Designing a minibinder against bacterial thymidylate kinase

Target, bacterial thymidylate kinase: MGYFITFEGIEGCGKTTQIKRAAQSLREAGHRVVVTREPGGCPIADDIRAILLDAGNSAMVPTTELLLYAAARAQHVAEVIAPALAEGAVVLCDRFTDSTLVYQGFGRNLDRDLIARLNTLAAGQIRPDLTILLDCPVAVGLARAAARINSRQTNREERFERESLLFHERVREGFLSLAGGEPHRFAVIDGNDGVEATATAVADVLLNRVPRR

Starting binder: MDVMEKMGELAMEVDRLVMEGKDEEAAEALKEKYKEYKDKAEEAGEDIFDEFMESIFWLKEWLYFLIERYANQ

All structures and effects on binding described here were computed by a model, not measured.

1. The first round made three substitutions in binder helix 3: E61Q, W62F and Y64K. E61 had formed a salt bridge with target R108, Y64 lay against that arginine, and W62 rested on target F160, E163, S164 and F167. Predicted binding was reduced, so the starting design remained the parent sequence. F62 and K64 kept the old neighbours, while Q61 traded the salt bridge for a hydrogen bond to target Q104. Binder E68 also lost its bridge to target R170. Less aromatic surface or weaker charge pairing could be responsible.

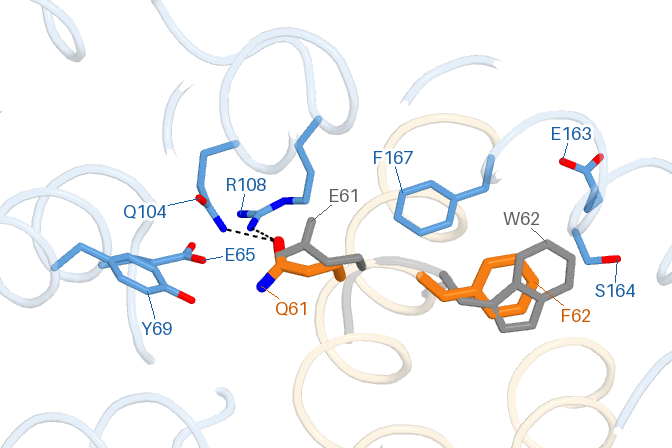
E61Q and W62F near target Q104, R108 and F167, with old side chains gray, new ones orange and target residues blue. These views use one predicted model apiece and draw its polar contacts as dashes; the discussion ignores those that don't recur across predictions.

2. Next came M4R and R16E in helix 1. M4 had sat against target G141 and L142, whereas R16 had no consistent partner. The variant came out far behind in the prediction. E16 paired with target R156, but R4 only grazed the target, and binder M12, Y34 and M53 each lost some packing. These scattered changes do not readily explain so large a drop.

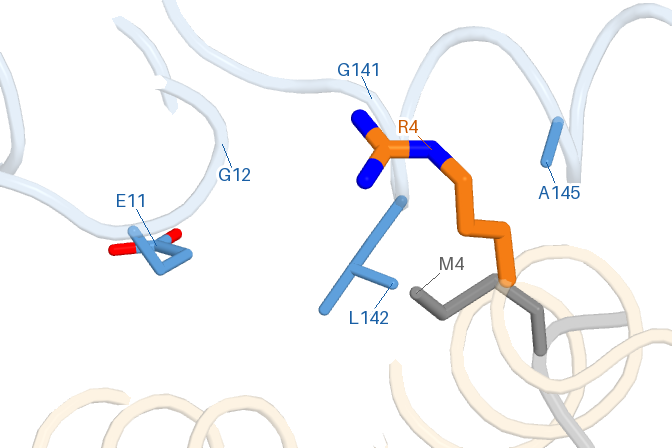
M4R beside target G12, G141, L142 and A145.

3. E9D and M12L also lay in helix 1, where E9 brushed target I149 and M12 nestled against target I149, N150 and F160. The pair was predicted to destabilize the complex greatly. L12 retained the methionine's partners and added target A146, and D9 stayed peripheral. The local contacts offer no clear cause, although more distant ones slipped, including the bridge from binder E68 to target R170.

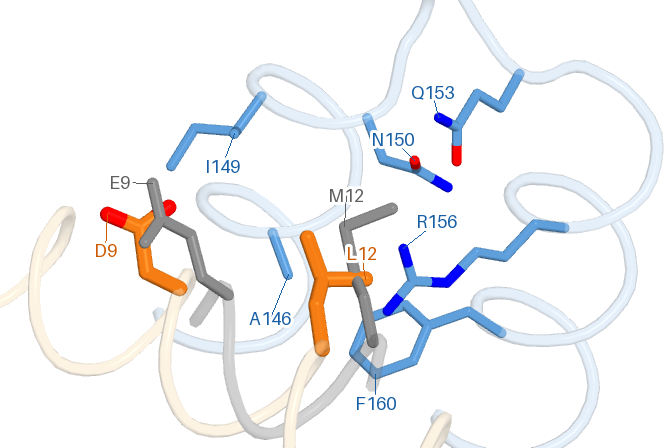
M12L and E9D with target A146, I149, N150 and F160.

4. This round placed two valines in helix 3, E61V and F65V. Besides bridging to target R108, E61 had touched target Y103 and F167, while F65 covered target L166, F167 and R170. Predicted binding was sharply reduced, and the binder could not be placed reliably. Valine is short and a relatively poor helix former, so it may have cost both reach and helix stability.

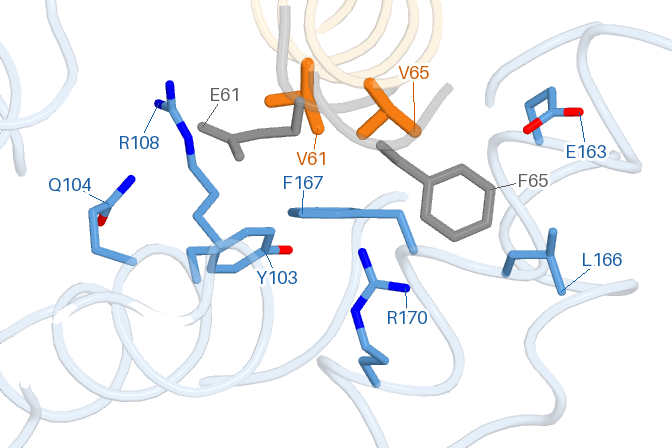
E61V and F65V with target Y103, R108, L166 and F167.

5. M7F and G8N in helix 1 were combined with F65W in helix 3. M7 had leaned on target L142, G8 lightly touched target L142, A146 and I149, and F65 lay over the patch around target F167. The design underperformed badly in silico, with no dependable binding geometry. All three substitutions added bulk, making crowding a plausible cause.

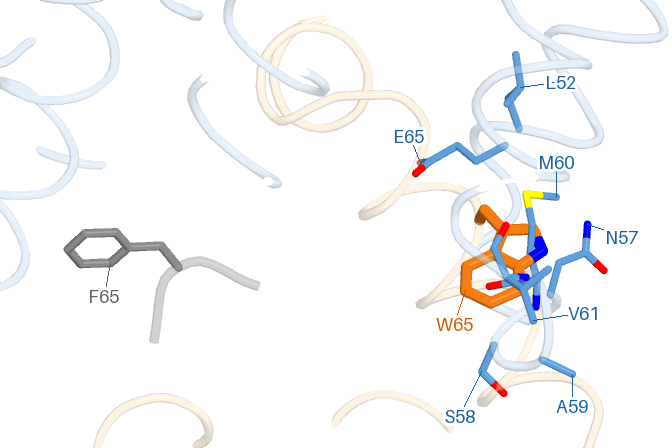
F65W, with the variant laid onto the parent's pose, near target L52, S58, M60 and E65.

6. Each helix received one substitution: E5Q, Y34T and Y70K. E5 had skimmed target I149, Y34 rested on target D54 and A55, and Y70 hydrogen-bonded to target R159. Together they were predicted to diminish binding. Q5 settled against target I149, but neither T34 nor K70 held a lasting contact. Losing both tyrosines' interactions probably outweighed that gain.

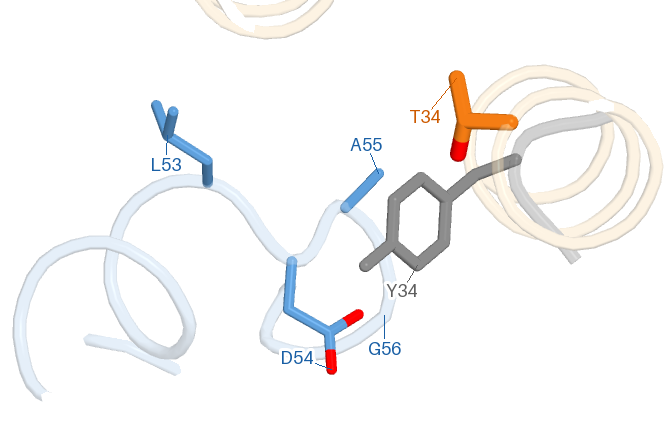
Y34T beside target L53, D54, A55 and G56.

7. Here M4R was paired with E61L. M4 had contacted target G141 and L142, and E61 sat among target E65, Y103, R108 and F167. The prediction put this variant far behind and left its position on the target uncertain. Leucine cannot form side-chain hydrogen bonds or salt bridges, which may suit this partly charged site poorly, though its effect was not isolated.

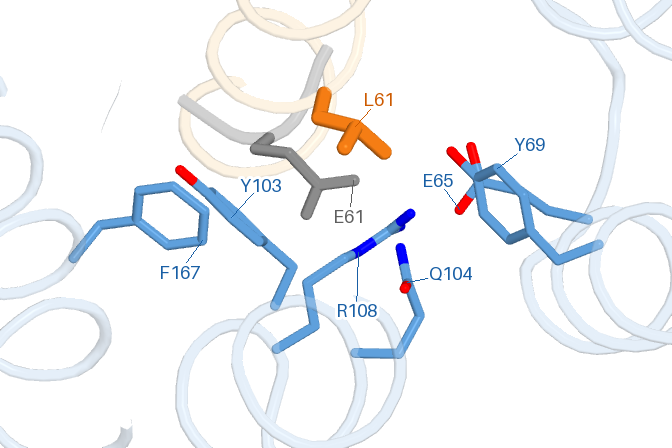
E61L among target E65, Y103, Q104, R108 and F167.

8. W62I and R69F altered the later turns of helix 3. W62 had spanned target F160, E163, S164 and F167, and R69 formed a salt bridge with target E163. A large reduction in predicted binding followed. I62 reached only target F167, and F69 touched target E163 without balancing its charge. The likely lesson is that this target helix prefers a broad ring with a polar partner nearby.

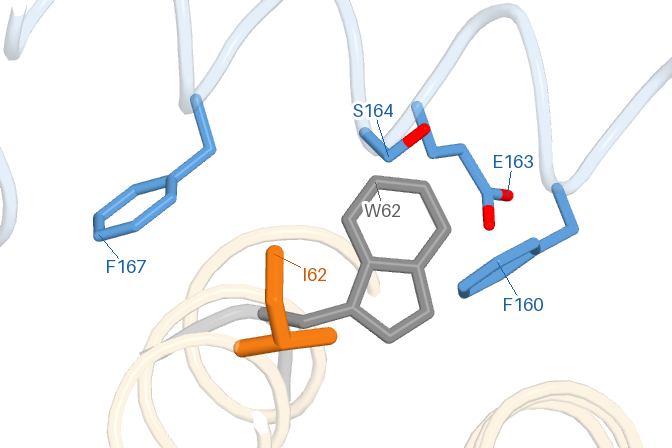
W62I with target F160, E163, S164 and F167.

9. K31Y in helix 2 accompanied E54K and W58L in helix 3. K31 had met target G56, E54 loosely approached target E11, R49 and R95, and W58 fitted among target E11, L142, A143 and F167. These substitutions were predicted to destabilize the complex severely, and no trustworthy arrangement emerged. Leucine may have underfilled the tryptophan's site, while the target arginines may have repelled the new lysine.

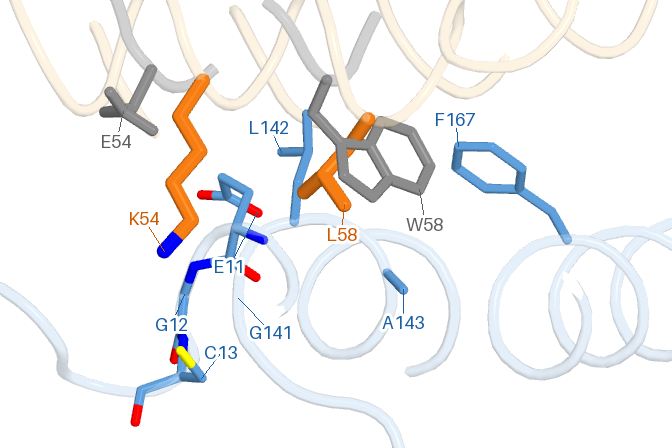
W58L and E54K, with the variant laid onto the parent's pose, near target E11, L142 and F167.

10. W58F and E61D kept the chemical class of two helix 3 residues. W58 had lain between target L142 and F167, and E61 reached target R108. In silico, the variant underperformed by a wide margin. Its placement was too uncertain to show new contacts, but both side chains had shrunk, suggesting that size matters at one or both positions.

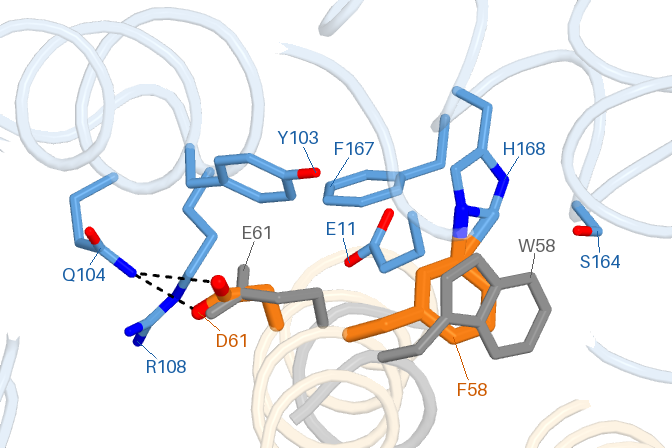
E61D and W58F with target E11, Y103, R108 and F167.

11. E5Q and D15F in helix 1 were tried with L30K in helix 2. D15 had bridged to target R159 and touched F160 beside it, while E5 and L30 made glancing contact with target I149 and A55, respectively. Predicted binding was greatly reduced, and the model settled on no clear complex. Removing a polar group beside charged target residues may have hurt at position 15, though L30K could also have disturbed the binder's fold.

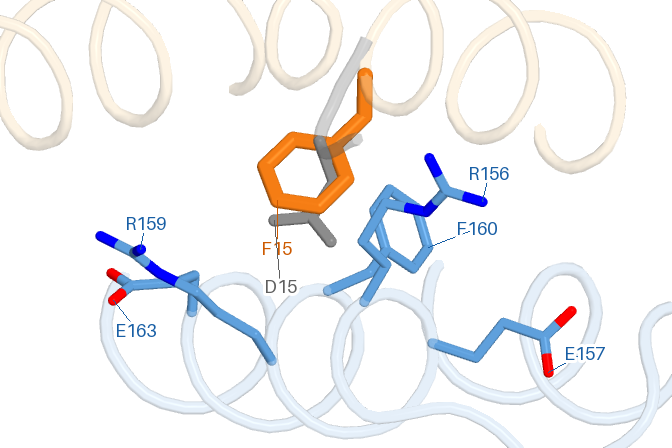
D15F near target R159, F160 and E163.

12. This round combined Y34R in helix 2 with W58H and R69E in helix 3. Y34 had contacted target D54 and A55, W58 occupied the site lined by target L142 and F167, and R69 paired with target E163. The combination was predicted to diminish binding steeply, leaving the binding mode unresolved. Histidine offers less nonpolar surface than tryptophan, and E69 would face a like charge, so either could have contributed.

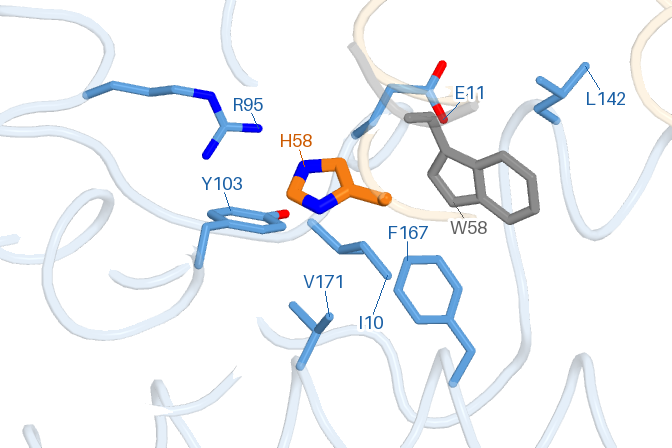
W58H, with the variant laid onto the parent's pose, near target E11, Y103, L142 and F167.

13. F57Q, L59I and E68Q all fell in helix 3. F57 had pressed against target L53 and Y103, L59 touched target L142, and E68 made a hydrogen bond to target N109 and a salt bridge to R170. The design came out far behind in the prediction and could not be docked with confidence. Losing an aromatic contact and a charge pair together is a reasonable explanation.

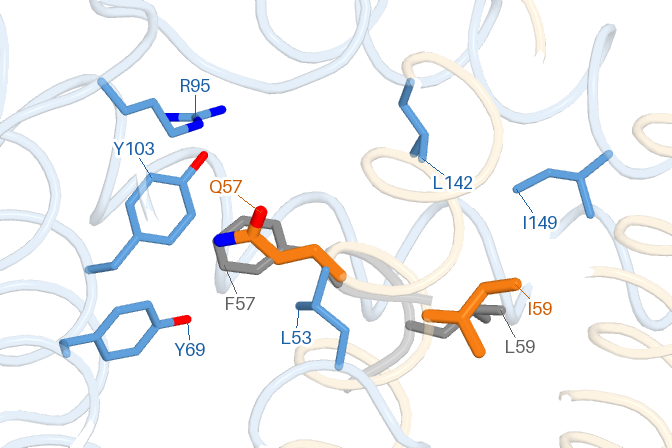
F57Q and L59I with target L53, Y103 and L142.

14. M4R and D15H in helix 1 were joined by M53E in helix 3. M4 had rested on target G141 and L142, D15 paired with target R159, and M53 lay against target L53. Predicted binding was improved, and this variant became the parent sequence. R4 contacted target A145, and H15 lay along target R159 and F160 while hydrogen-bonding to target E163. E53 kept the contact with target L53 and added a salt bridge to target R49. Adding polar bonds while preserving packing probably helped, though no substitution can be credited alone. M4R, present in two earlier setbacks, was evidently acceptable in this company.

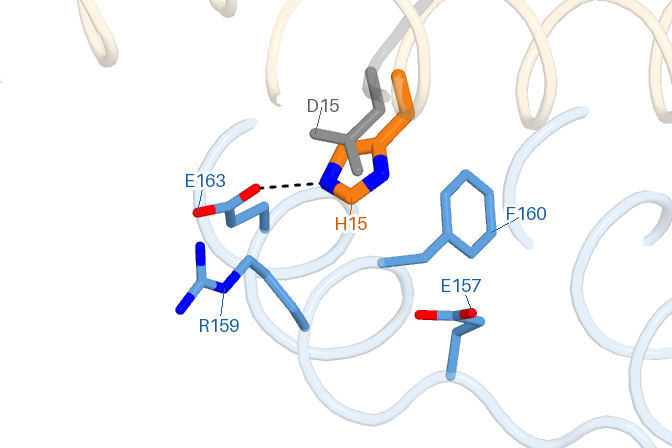
D15H with target E157, R159, F160 and E163.

15. R16E and E61Q were made on the new parent sequence. R16 had lacked a regular partner, while E61 bonded to target Q104 and R108 but lay close to the like charge of target E65. Predicted binding was essentially unchanged, and neither substitution was kept. E16 formed a salt bridge with target R156, and Q61 lost its polar bonds but stayed against target Y103 and F167. Binder K60 also paired with target E65, so gains and losses may have cancelled.

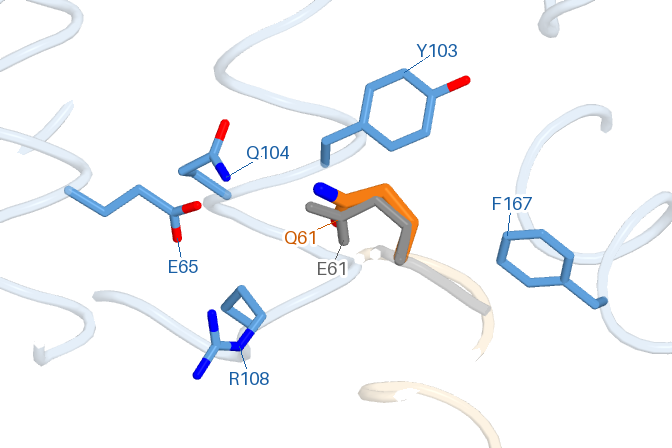
E61Q among target E65, Y103, Q104, R108 and F167.

16. E54D and K60I changed helix 3, where E54 now bridged to target R95 and K60 hydrogen-bonded to the backbone of target L52. The variant outperformed the parent sequence in silico and replaced it. Binder D54 engaged both K15 and R95 of the target, and I60 settled onto target L53. The whole binder shifted, bringing R4 to the backbone of target G12 and moving M12 from target I149 and N150 toward E157. The shorter acid may fit the basic site better, and isoleucine suits a leucine neighbour, but their contributions could not be separated.

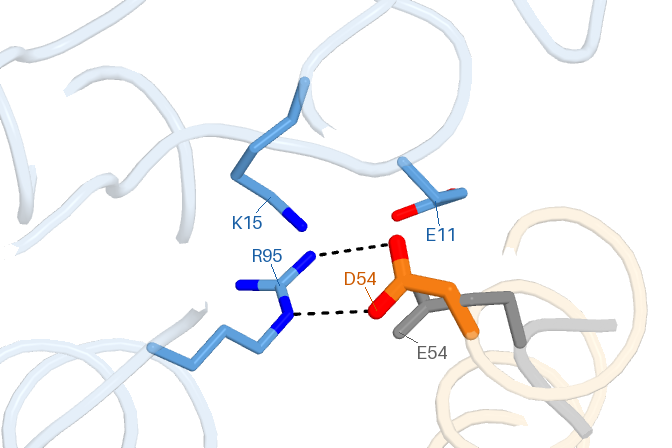
E54D with target E11, K15 and R95.

17. M12F in helix 1 was tested with W58D in helix 3. M12 had touched target E157 and F160, while W58 lay against target L142 and F167 and hydrogen-bonded to target E11 and H168. The pair was predicted to destabilize the complex and was not carried forward. F12 added target I149. D58 hydrogen-bonded to target Y103 and H168 but lost L142 and F167, and binder F57 left target P39, R49 and L52. Polar bonds apparently could not replace the lost aromatic packing.

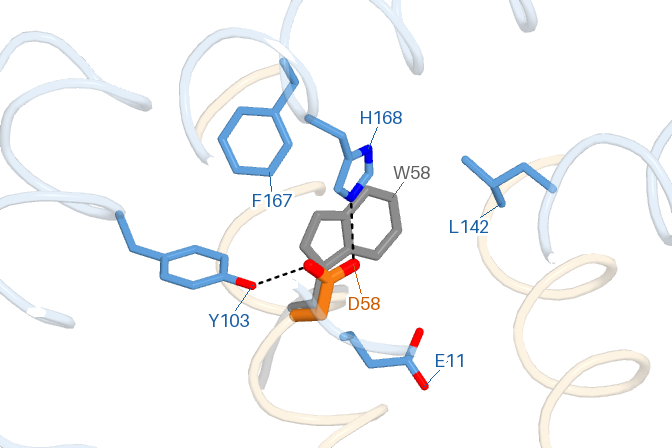
W58D among target E11, Y103, L142, F167 and H168.

The best design in the predictions came from round 16. It carried M4R, D15H, M53E, E54D and K60I, came out ahead of the starting binder, and had a confidently modelled interface.

Final binder: MDVREKMGELAMEVHRLVMEGKDEEAAEALKEKYKEYKDKAEEAGEDIFDEFEDSIFWLIEWLYFLIERYANQ

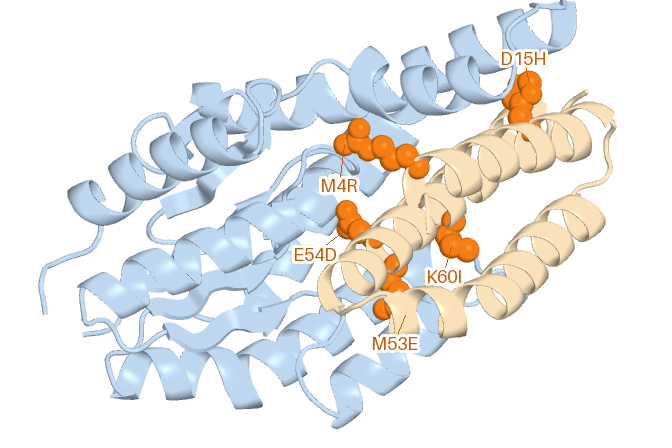
The whole final complex, with the target pale blue, the binder pale orange and side chains that differ from the start as orange spheres.

For this target, the predictions favor an aromatic face on binder helix 3: F57 against target P39, L52 and L53, W58 between target L142 and F167, W62 across target F160 and F167, and F65 on target L166 and F167. Every variant that altered one of these rings fell behind, although each also carried other substitutions. Aliphatic side chains at binder positions 56 and 60 extended this face over target L53.

Around that core, the predictions favor polar groups matched to the target's charges. Glutamate at binder position 53 and aspartate at 54 met target R49, K15 and R95. Position 61 appears to need a long polar side chain near target Q104 and R108: glutamate served, and glutamine was tolerated in one combination. Binder H15, R69 and Y70 converged on target E163, with H15 and Y70 also contacting target R159, while binder A11 and M12 covered target F160.

The predictions argue against shrinking the tryptophans, placing valine, leucine or aspartate at position 61, reversing the charge at 54 or 69, and adding bulk at 7, 8 and 65 together. Because substitutions always came in groups, these cautions are firmer for the combinations tried than for any single residue.